Designing a minibinder against RecX

The target is regulatory protein RecX from Clostridia, possibly a single domain of it: MIESPEFNRARETAVAYIGIDHSKSSGKVRDNLRKKGVCDDIAEEVIEYLKSIDYIDDRRAARRVARRYRGRRLRSRRAMVYVFLQNGIEGEIAESEANSLPDDRETALELCDATFAGQKKVEDIELMKLLTRRGYHAGLARDVIREFKKTFL

The starting binder has 68 residues: LRRFVRMGAKGELSPAQIERFKVMLKVSDAIHDINFILKDLPDKITEEQKQQAREMRSKLEKILKSLE

Predicted complex (target, then binder):
Amino acid sequence: MIESPEFNRARETAVAYIGIDHSKSSGKVRDNLRKKGVCDDIAEEVIEYLKSIDYIDDRRAARRVARRYRGRRLRSRRAMVYVFLQNGIEGEIAESEANSLPDDRETALELCDATFAGQKKVEDIELMKLLTRRGYHAGLARDVIREFKKTFL
Amino acid sequence: LRRFVRMGAKGELSPAQIERFKVMLKVSDAIHDINFILKDLPDKITEEQKQQAREMRSKLEKILKSLE
Repeated sequence: MIESPEFNRARETAVAYIGIDHSKSSGKVRDNLRKKGVCDDIAEEVIEYLKSIDYIDDRRAARRVARRYRGRRLRSRRAMVYVFLQNGIEGEIAESEANSLPDDRETALELCDATFAGQKKVEDIELMKLLTRRGYHAGLARDVIREFKKTFL
Repeated sequence: LRRFVRMGAKGELSPAQIERFKVMLKVSDAIHDINFILKDLPDKITEEQKQQAREMRSKLEKILKSLE
């Protein structure tokens, strides 16, 4: 790591952007540095330094992003990969963090329950539309609908 | 933690201080997780579990202060 005036200013810019929150993804920091006119080579050096001191950590960022997707906002693991990528999380980490989330059967049931709790006349087509829109595989969705409707015995 | 963030912005952390900073960040993450559970998911745990979480947070806050 070469210490230069350009690097030092970019490092200070990135730290000011992150603040004490320390939950920004590498992609978000990169975007901020680009907006501030930092060239790509310097930006990557700054990101590498901040990762080396754990101030940037895309696993931490992914876990913080995932907190927004609970209850009625639940999605399949595969859908969450795209959510993570859209939030600037590196591809390998986006996949591994999505695969660490609760399994799709569990979250699909929770999604149905959170969305339709207390509604005994929910049509199968409504449940299927929701589940497919949230990225759940059709075979699993059919099983989940069957299981969800059993809770009304 | 704020002081170490300011030193890091200026490149003033020694190798030993970098290692301590990393530990501080992990403790801060654990505190943040407990705060999320207590503030955003209070209906998902019992009152006894909430009290256990508050006690754990207090211990972690002491550890974080001792790292300063």

The site runs from target R11 and V15, past I20, H22 and a patch around I53 and Y55, to a basic stretch of R60, R64, R67 and R70. The binder meets it with helices 1 and 2. All structures and binding effects here are computed estimates, which only experiments could confirm.

Each step changes binder residues in the parent, the best design so far, which stays in place unless a variant outperforms it.

Q: Hypothetically, would K22→N with F36→D make binding worse or better?

A: Far worse, by prediction, with no reliable pose. In the parent's helix 2, K22 hydrogen-bonds to the target's S52 backbone and lies against I53 and D54, while F36 rests on target R67 and R70. Smaller polar replacements may sacrifice that packing.

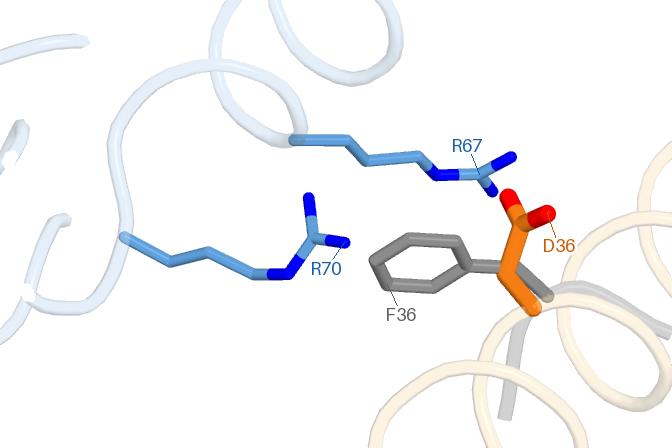
Binder F36→D, laid onto the parent's pose, by target R67 and R70, with old side chains gray, new ones orange and target residues blue in all close-ups. Only one of the repeated predictions is pictured each time, with dashes for its possible hydrogen bonds; a bond that most other predictions lack is treated as absent in the text.

Q: So if I introduce D29→E and D33→F, does binding go down?

A: No, predicted binding goes up, and this becomes the parent. The longer E29 gives up links to target H22 and the charge of R60, but forms salt bridges with R64 and R67. F33 replaces a salt bridge to R67 with packing, plausibly because arginine's flat end suits an aromatic ring.

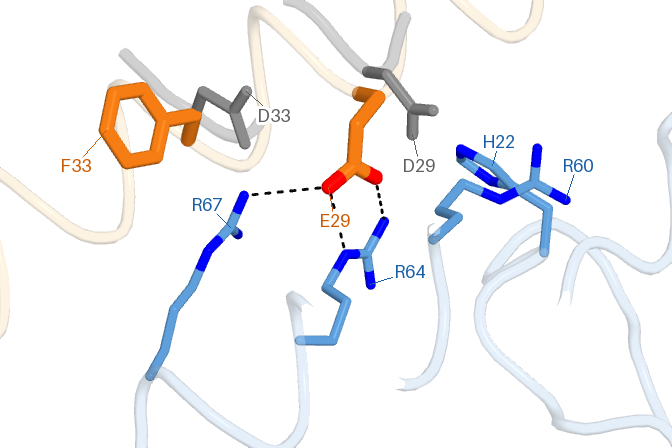
Binder D29→E and D33→F with target H22, R60, R64 and R67.

Q: Will A9→R, F21→V and E29→M let the binder engage the target more strongly?

A: No, far less strongly in the model, which finds no dependable pose. Arginine in place of helix 1's A9 may crowd or repel target R11. Valine offers target I53 and Y55 less surface than F21, and methionine cannot make E29's salt bridges.

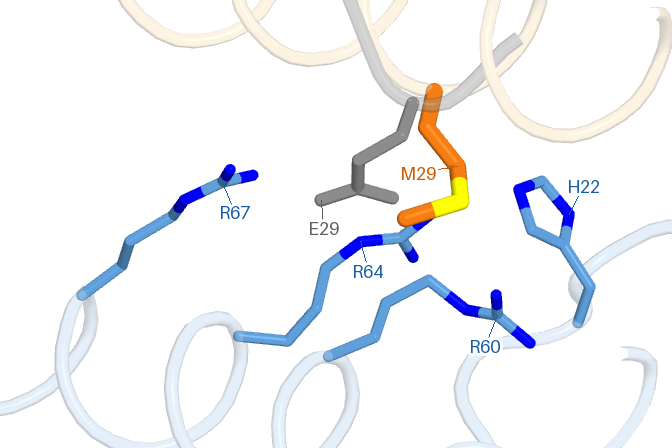
Binder E29→M, laid onto the parent's pose, near target H22, R60, R64 and R67.

Q: Is binding diminished in the variant with A9→Q, F33→I and L41→V?

A: Yes, greatly diminished by prediction, and its placement is uncertain. The parent's A9 sits against target E12 and V15, F33 against R67, and L41 against R70. Without a trustworthy pose, the responsible change is unclear.

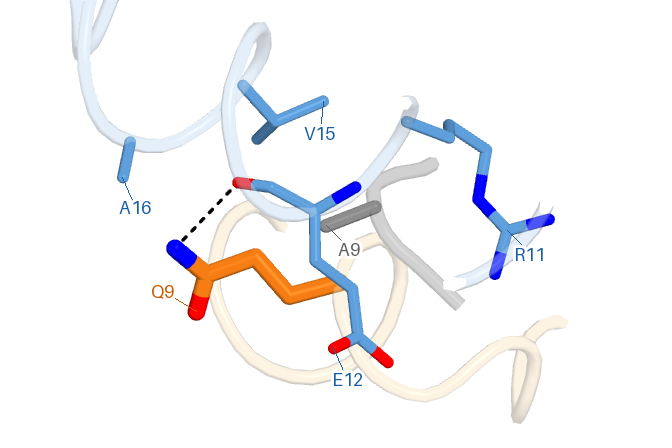
Binder A9→Q with target R11, E12, V15 and A16.

Q: Does the variant with G8→L, E29→D and H32→Q bind more tightly than the parent?

A: Yes, far more tightly as modelled, and all three carry forward. In helix 1, G8 only grazes the target, whereas L8 nestles among target V15, Y49, I53 and Y55 and makes a backbone hydrogen bond with R11. Filling this hydrophobic patch plausibly helps, though no change is tested alone. D29 regains a hydrogen bond with target H22 but loses R67, and Q32 adds one to R64, which H32 only leans on.

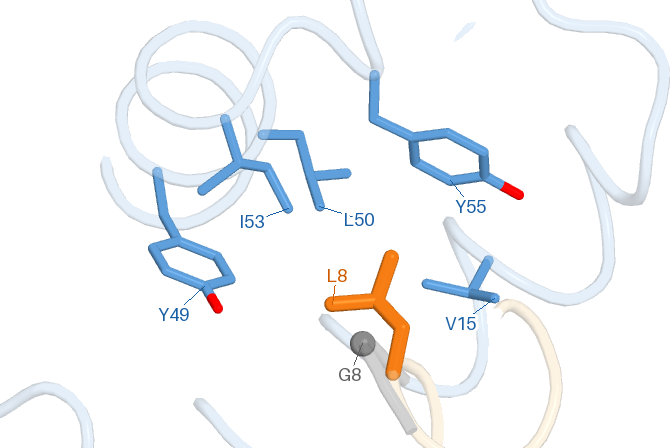
Binder G8→L with target V15, Y49, L50, I53 and Y55.

Q: If F21→R, K22→M and L41→V were the only differences from the parent, would binding remain the same?

A: No, it is expected to decrease sharply. R21 loses F21's hold on target I53 and Y55, M22 shifts from I53 and D54 to Y55, and V41 loses a marginal touch on R70. A charge probably suits the hydrophobic patch poorly.

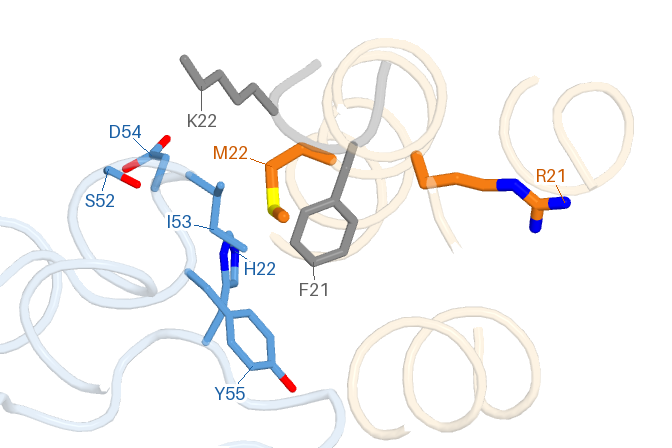
Binder K22→M and F21→R with target H22, S52, I53, D54 and Y55.

Q: Would K10→R, K22→R and L25→K make binding worse or better?

A: Far worse, the model predicts. Position 10 still just brushes target R11, and R22 trades D54 contact for a hydrogen bond to the S52 backbone. K25 keeps L25's neighbours, target H22, D54 and Y55, and adds hydrogen bonds. The contacts do not explain the loss, though burying lysine's charge could be costly.

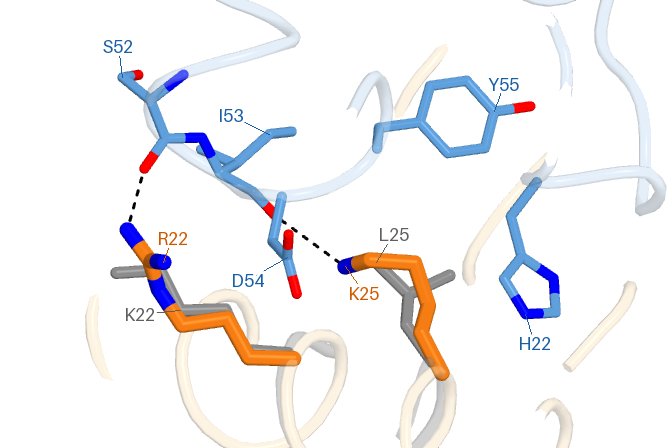
Binder L25→K and K22→R with target H22, S52, I53, D54 and Y55.

Q: If I introduce L8→A, A9→S and D40→E, does binding go down?

A: Yes, predicted binding drops steeply, and no convincing pose emerges. Alanine is probably too short to fill L8's place among target V15, Y49, I53 and Y55. Serine also puts a polar group beside V15, while the replaced D40 hardly reaches target R70.

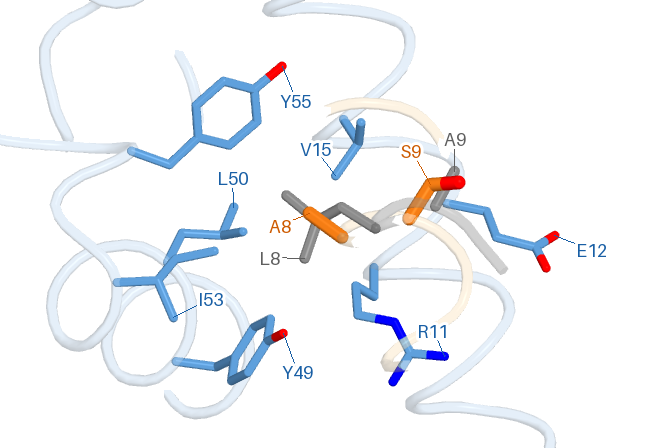
Binder L8→A and A9→S with target R11, E12, V15, Y49, L50, I53 and Y55.

Q: Will D29→E and D40→S let the binder engage more strongly?

A: No, about as strongly, by prediction. E29 moves the salt bridge from target R64 to R63 and loses the H22 hydrogen bond. S40, like D40, only skims R70. The arginine cluster seems to accommodate either acid at 29.

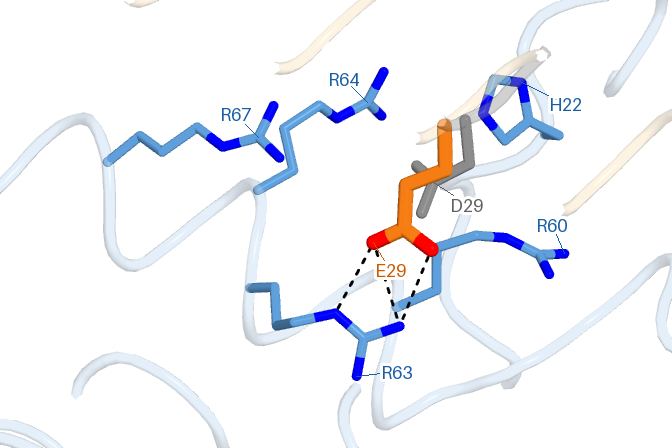
Binder D29→E with target H22, R60, R63, R64 and R67.

Q: Is binding diminished in the variant with F21→L and L25→W?

A: Yes, modelled binding is diminished. L21 makes no lasting contact where F21 meets target I53 and Y55. W25 keeps its neighbours and adds hydrogen bonds, but binder F33 leaves target R67. Lost aromatic packing or tryptophan's bulk could be responsible.

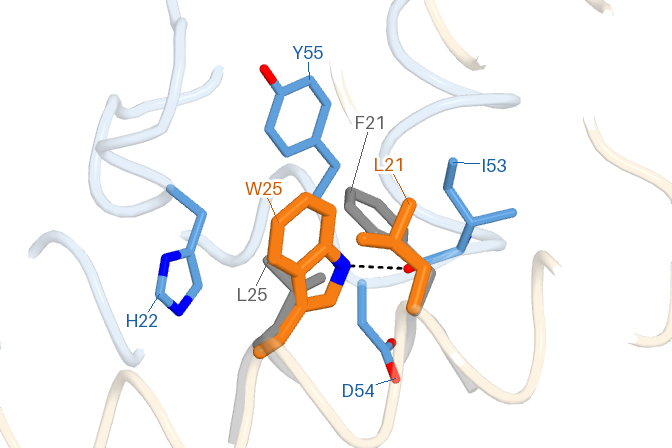
Binder L25→W and F21→L with target H22, I53, D54 and Y55.

Q: Does the variant with L1→M, D29→E and D40→E bind more tightly than the parent?

A: No, about as tightly in the model. At the binder's tip, M1 loses L1's contact with target I20. E29 again pairs with R63, and the longer E40 reaches R70 for a salt bridge. These gains and losses may be small or may cancel.

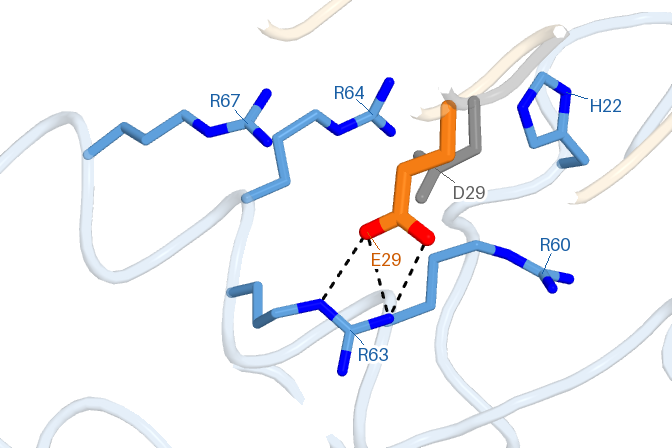
Binder D29→E beside target H22, R60, R63, R64 and R67.

Q: With A9→N, F21→L and S28→R as the only differences, would binding remain the same?

A: No, it is predicted to decrease. N9 adds a hydrogen bond to the target's E12 backbone, and R28 bonds to I20 and H22, which S28 barely approaches. But L21 again lets go of I53 and Y55, and D29 loses its R64 salt bridge. The new polar contacts apparently cannot compensate.

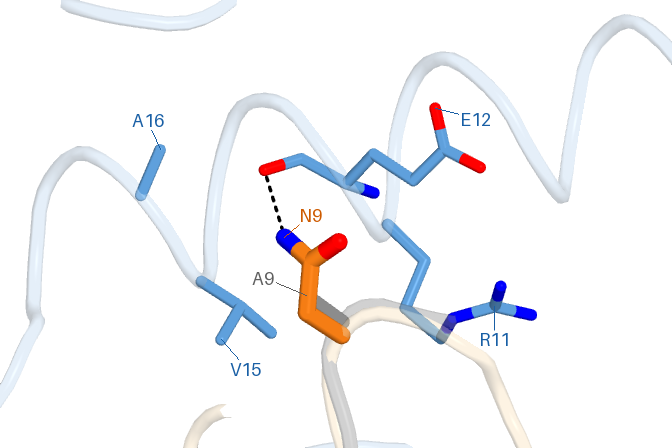
Binder A9→N with target R11, E12, V15 and A16.

Q: Hypothetically, would L1→V with S28→Q make binding worse or better?

A: Neither, according to the prediction. The shorter V1 largely withdraws from target I20, while the longer Q28 hydrogen-bonds to H22. Both positions seem tolerant, unless the effects offset each other.

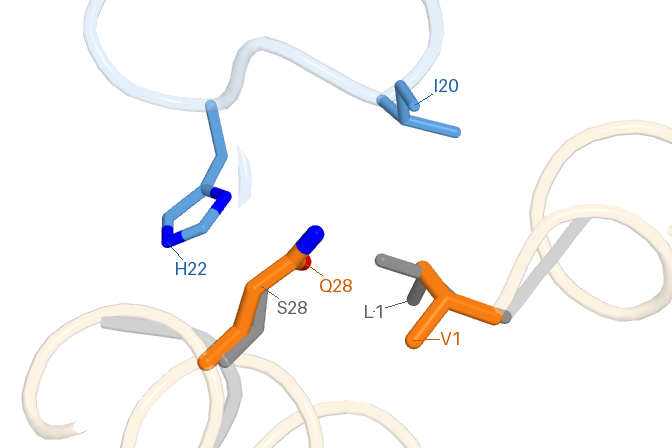
Binder S28→Q and L1→V with target I20 and H22.

Q: So if I introduce K10→E, F33→W and D40→E, does binding go down?

A: No, computed binding holds roughly steady. E10, like K10, scarcely meets target R11, and W33 rests on R67 as F33 does, suggesting either ring serves. E40 gains a salt bridge to R70 while D29 loses its own to R64.

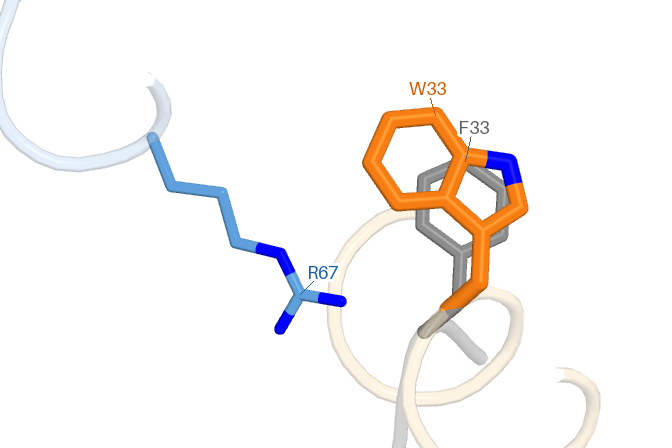
Binder F33→W with target R67.

Q: Will I18→K and D40→N let the binder engage more strongly?

A: No, about as strongly as modelled. In helix 2, K18 keeps I18's contact with target I53 and hydrogen-bonds to Y49, and N40 bonds to R70. Lysine's long stem may substitute for isoleucine, while exposed hydrogen bonds often add little because water competes.

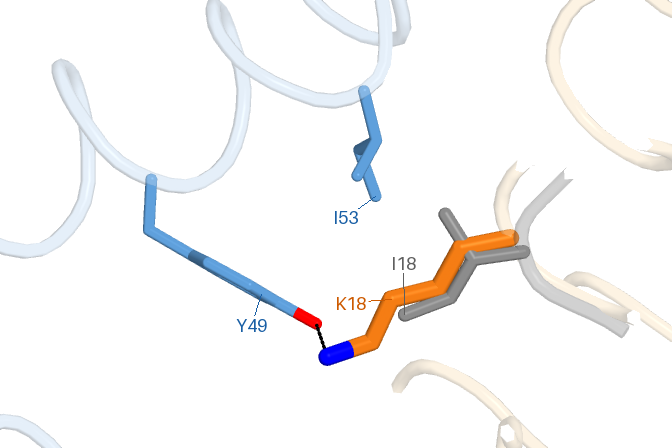
Binder I18→K with target Y49 and I53.

Q: Is binding diminished in the variant with A9→Q, F21→L and F33→L?

A: Yes, it is predicted to be diminished. Q9 adds a hydrogen bond to the target's E12 backbone and L33 still meets R67, but L21 loses Y55 and only grazes I53. Every variant with F21→L falls behind, suggesting the ring matters, although that change never appears alone.

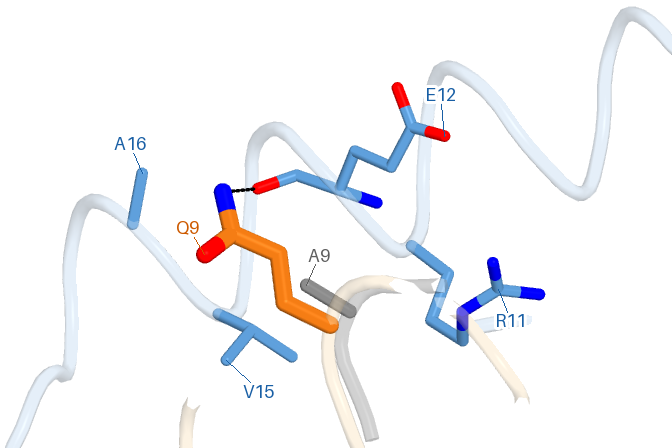
Binder A9→Q beside target R11, E12, V15 and A16.

Q: Does the variant with R2→M, I18→F and F36→Y bind more tightly than the parent?

A: No, far less tightly by prediction. M2 and F18 keep their predecessors' contacts with target I20 and I53, but Y36 retains R67 while losing R70. Binder F21 also loses I53, and L8 loses Y49, so the bulkier F18 may disturb the central packing.

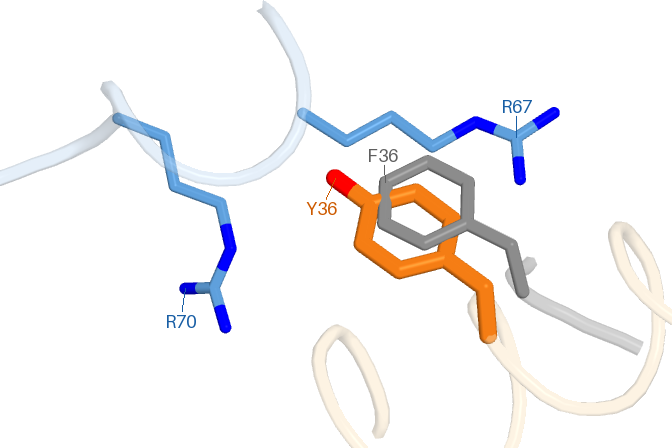
Binder F36→Y with target R67 and R70.

The best design overall comes from the fifth step. It carries G8→L, H32→Q and D33→F, with D29 restored, and is predicted to bind far better than the start, through a confidently modelled interface: LRRFVRMLAKGELSPAQIERFKVMLKVSDAIQFINFILKDLPDKITEEQKQQAREMRSKLEKILKSLE

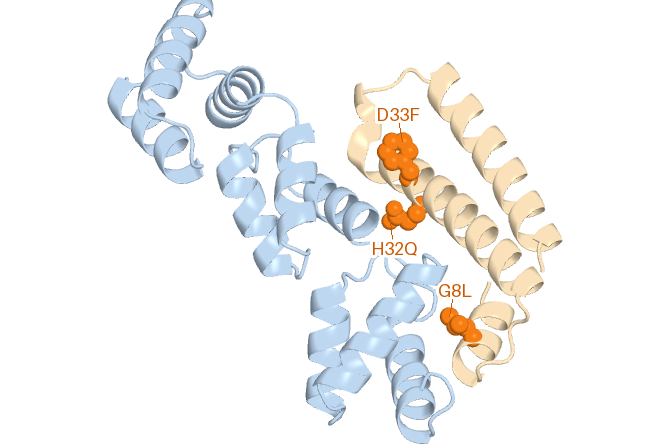
The final complex, with the target pale blue, the binder pale orange and side chains differing from the start as orange spheres.

The predictions favor a hydrophobic centre, with binder L8 and F21 covering the target's I53 and Y55 patch, L25 alongside and a small A9 against V15. Along the target's arginines, they favor an acid at 29, a hydrogen-bonding Q32, an aromatic ring at 33 and phenylalanine at 36. Binder positions 1, 10 and 40 appear flexible, and 18 accepts lysine.

With changes always combined, individual roles remain inferences. The predictions argue against shrinking L8 or F21, placing a charge at 21 or 25, replacing K22 or F36, enlarging A9, putting a ring at 18, or trading central packing for extra hydrogen bonds.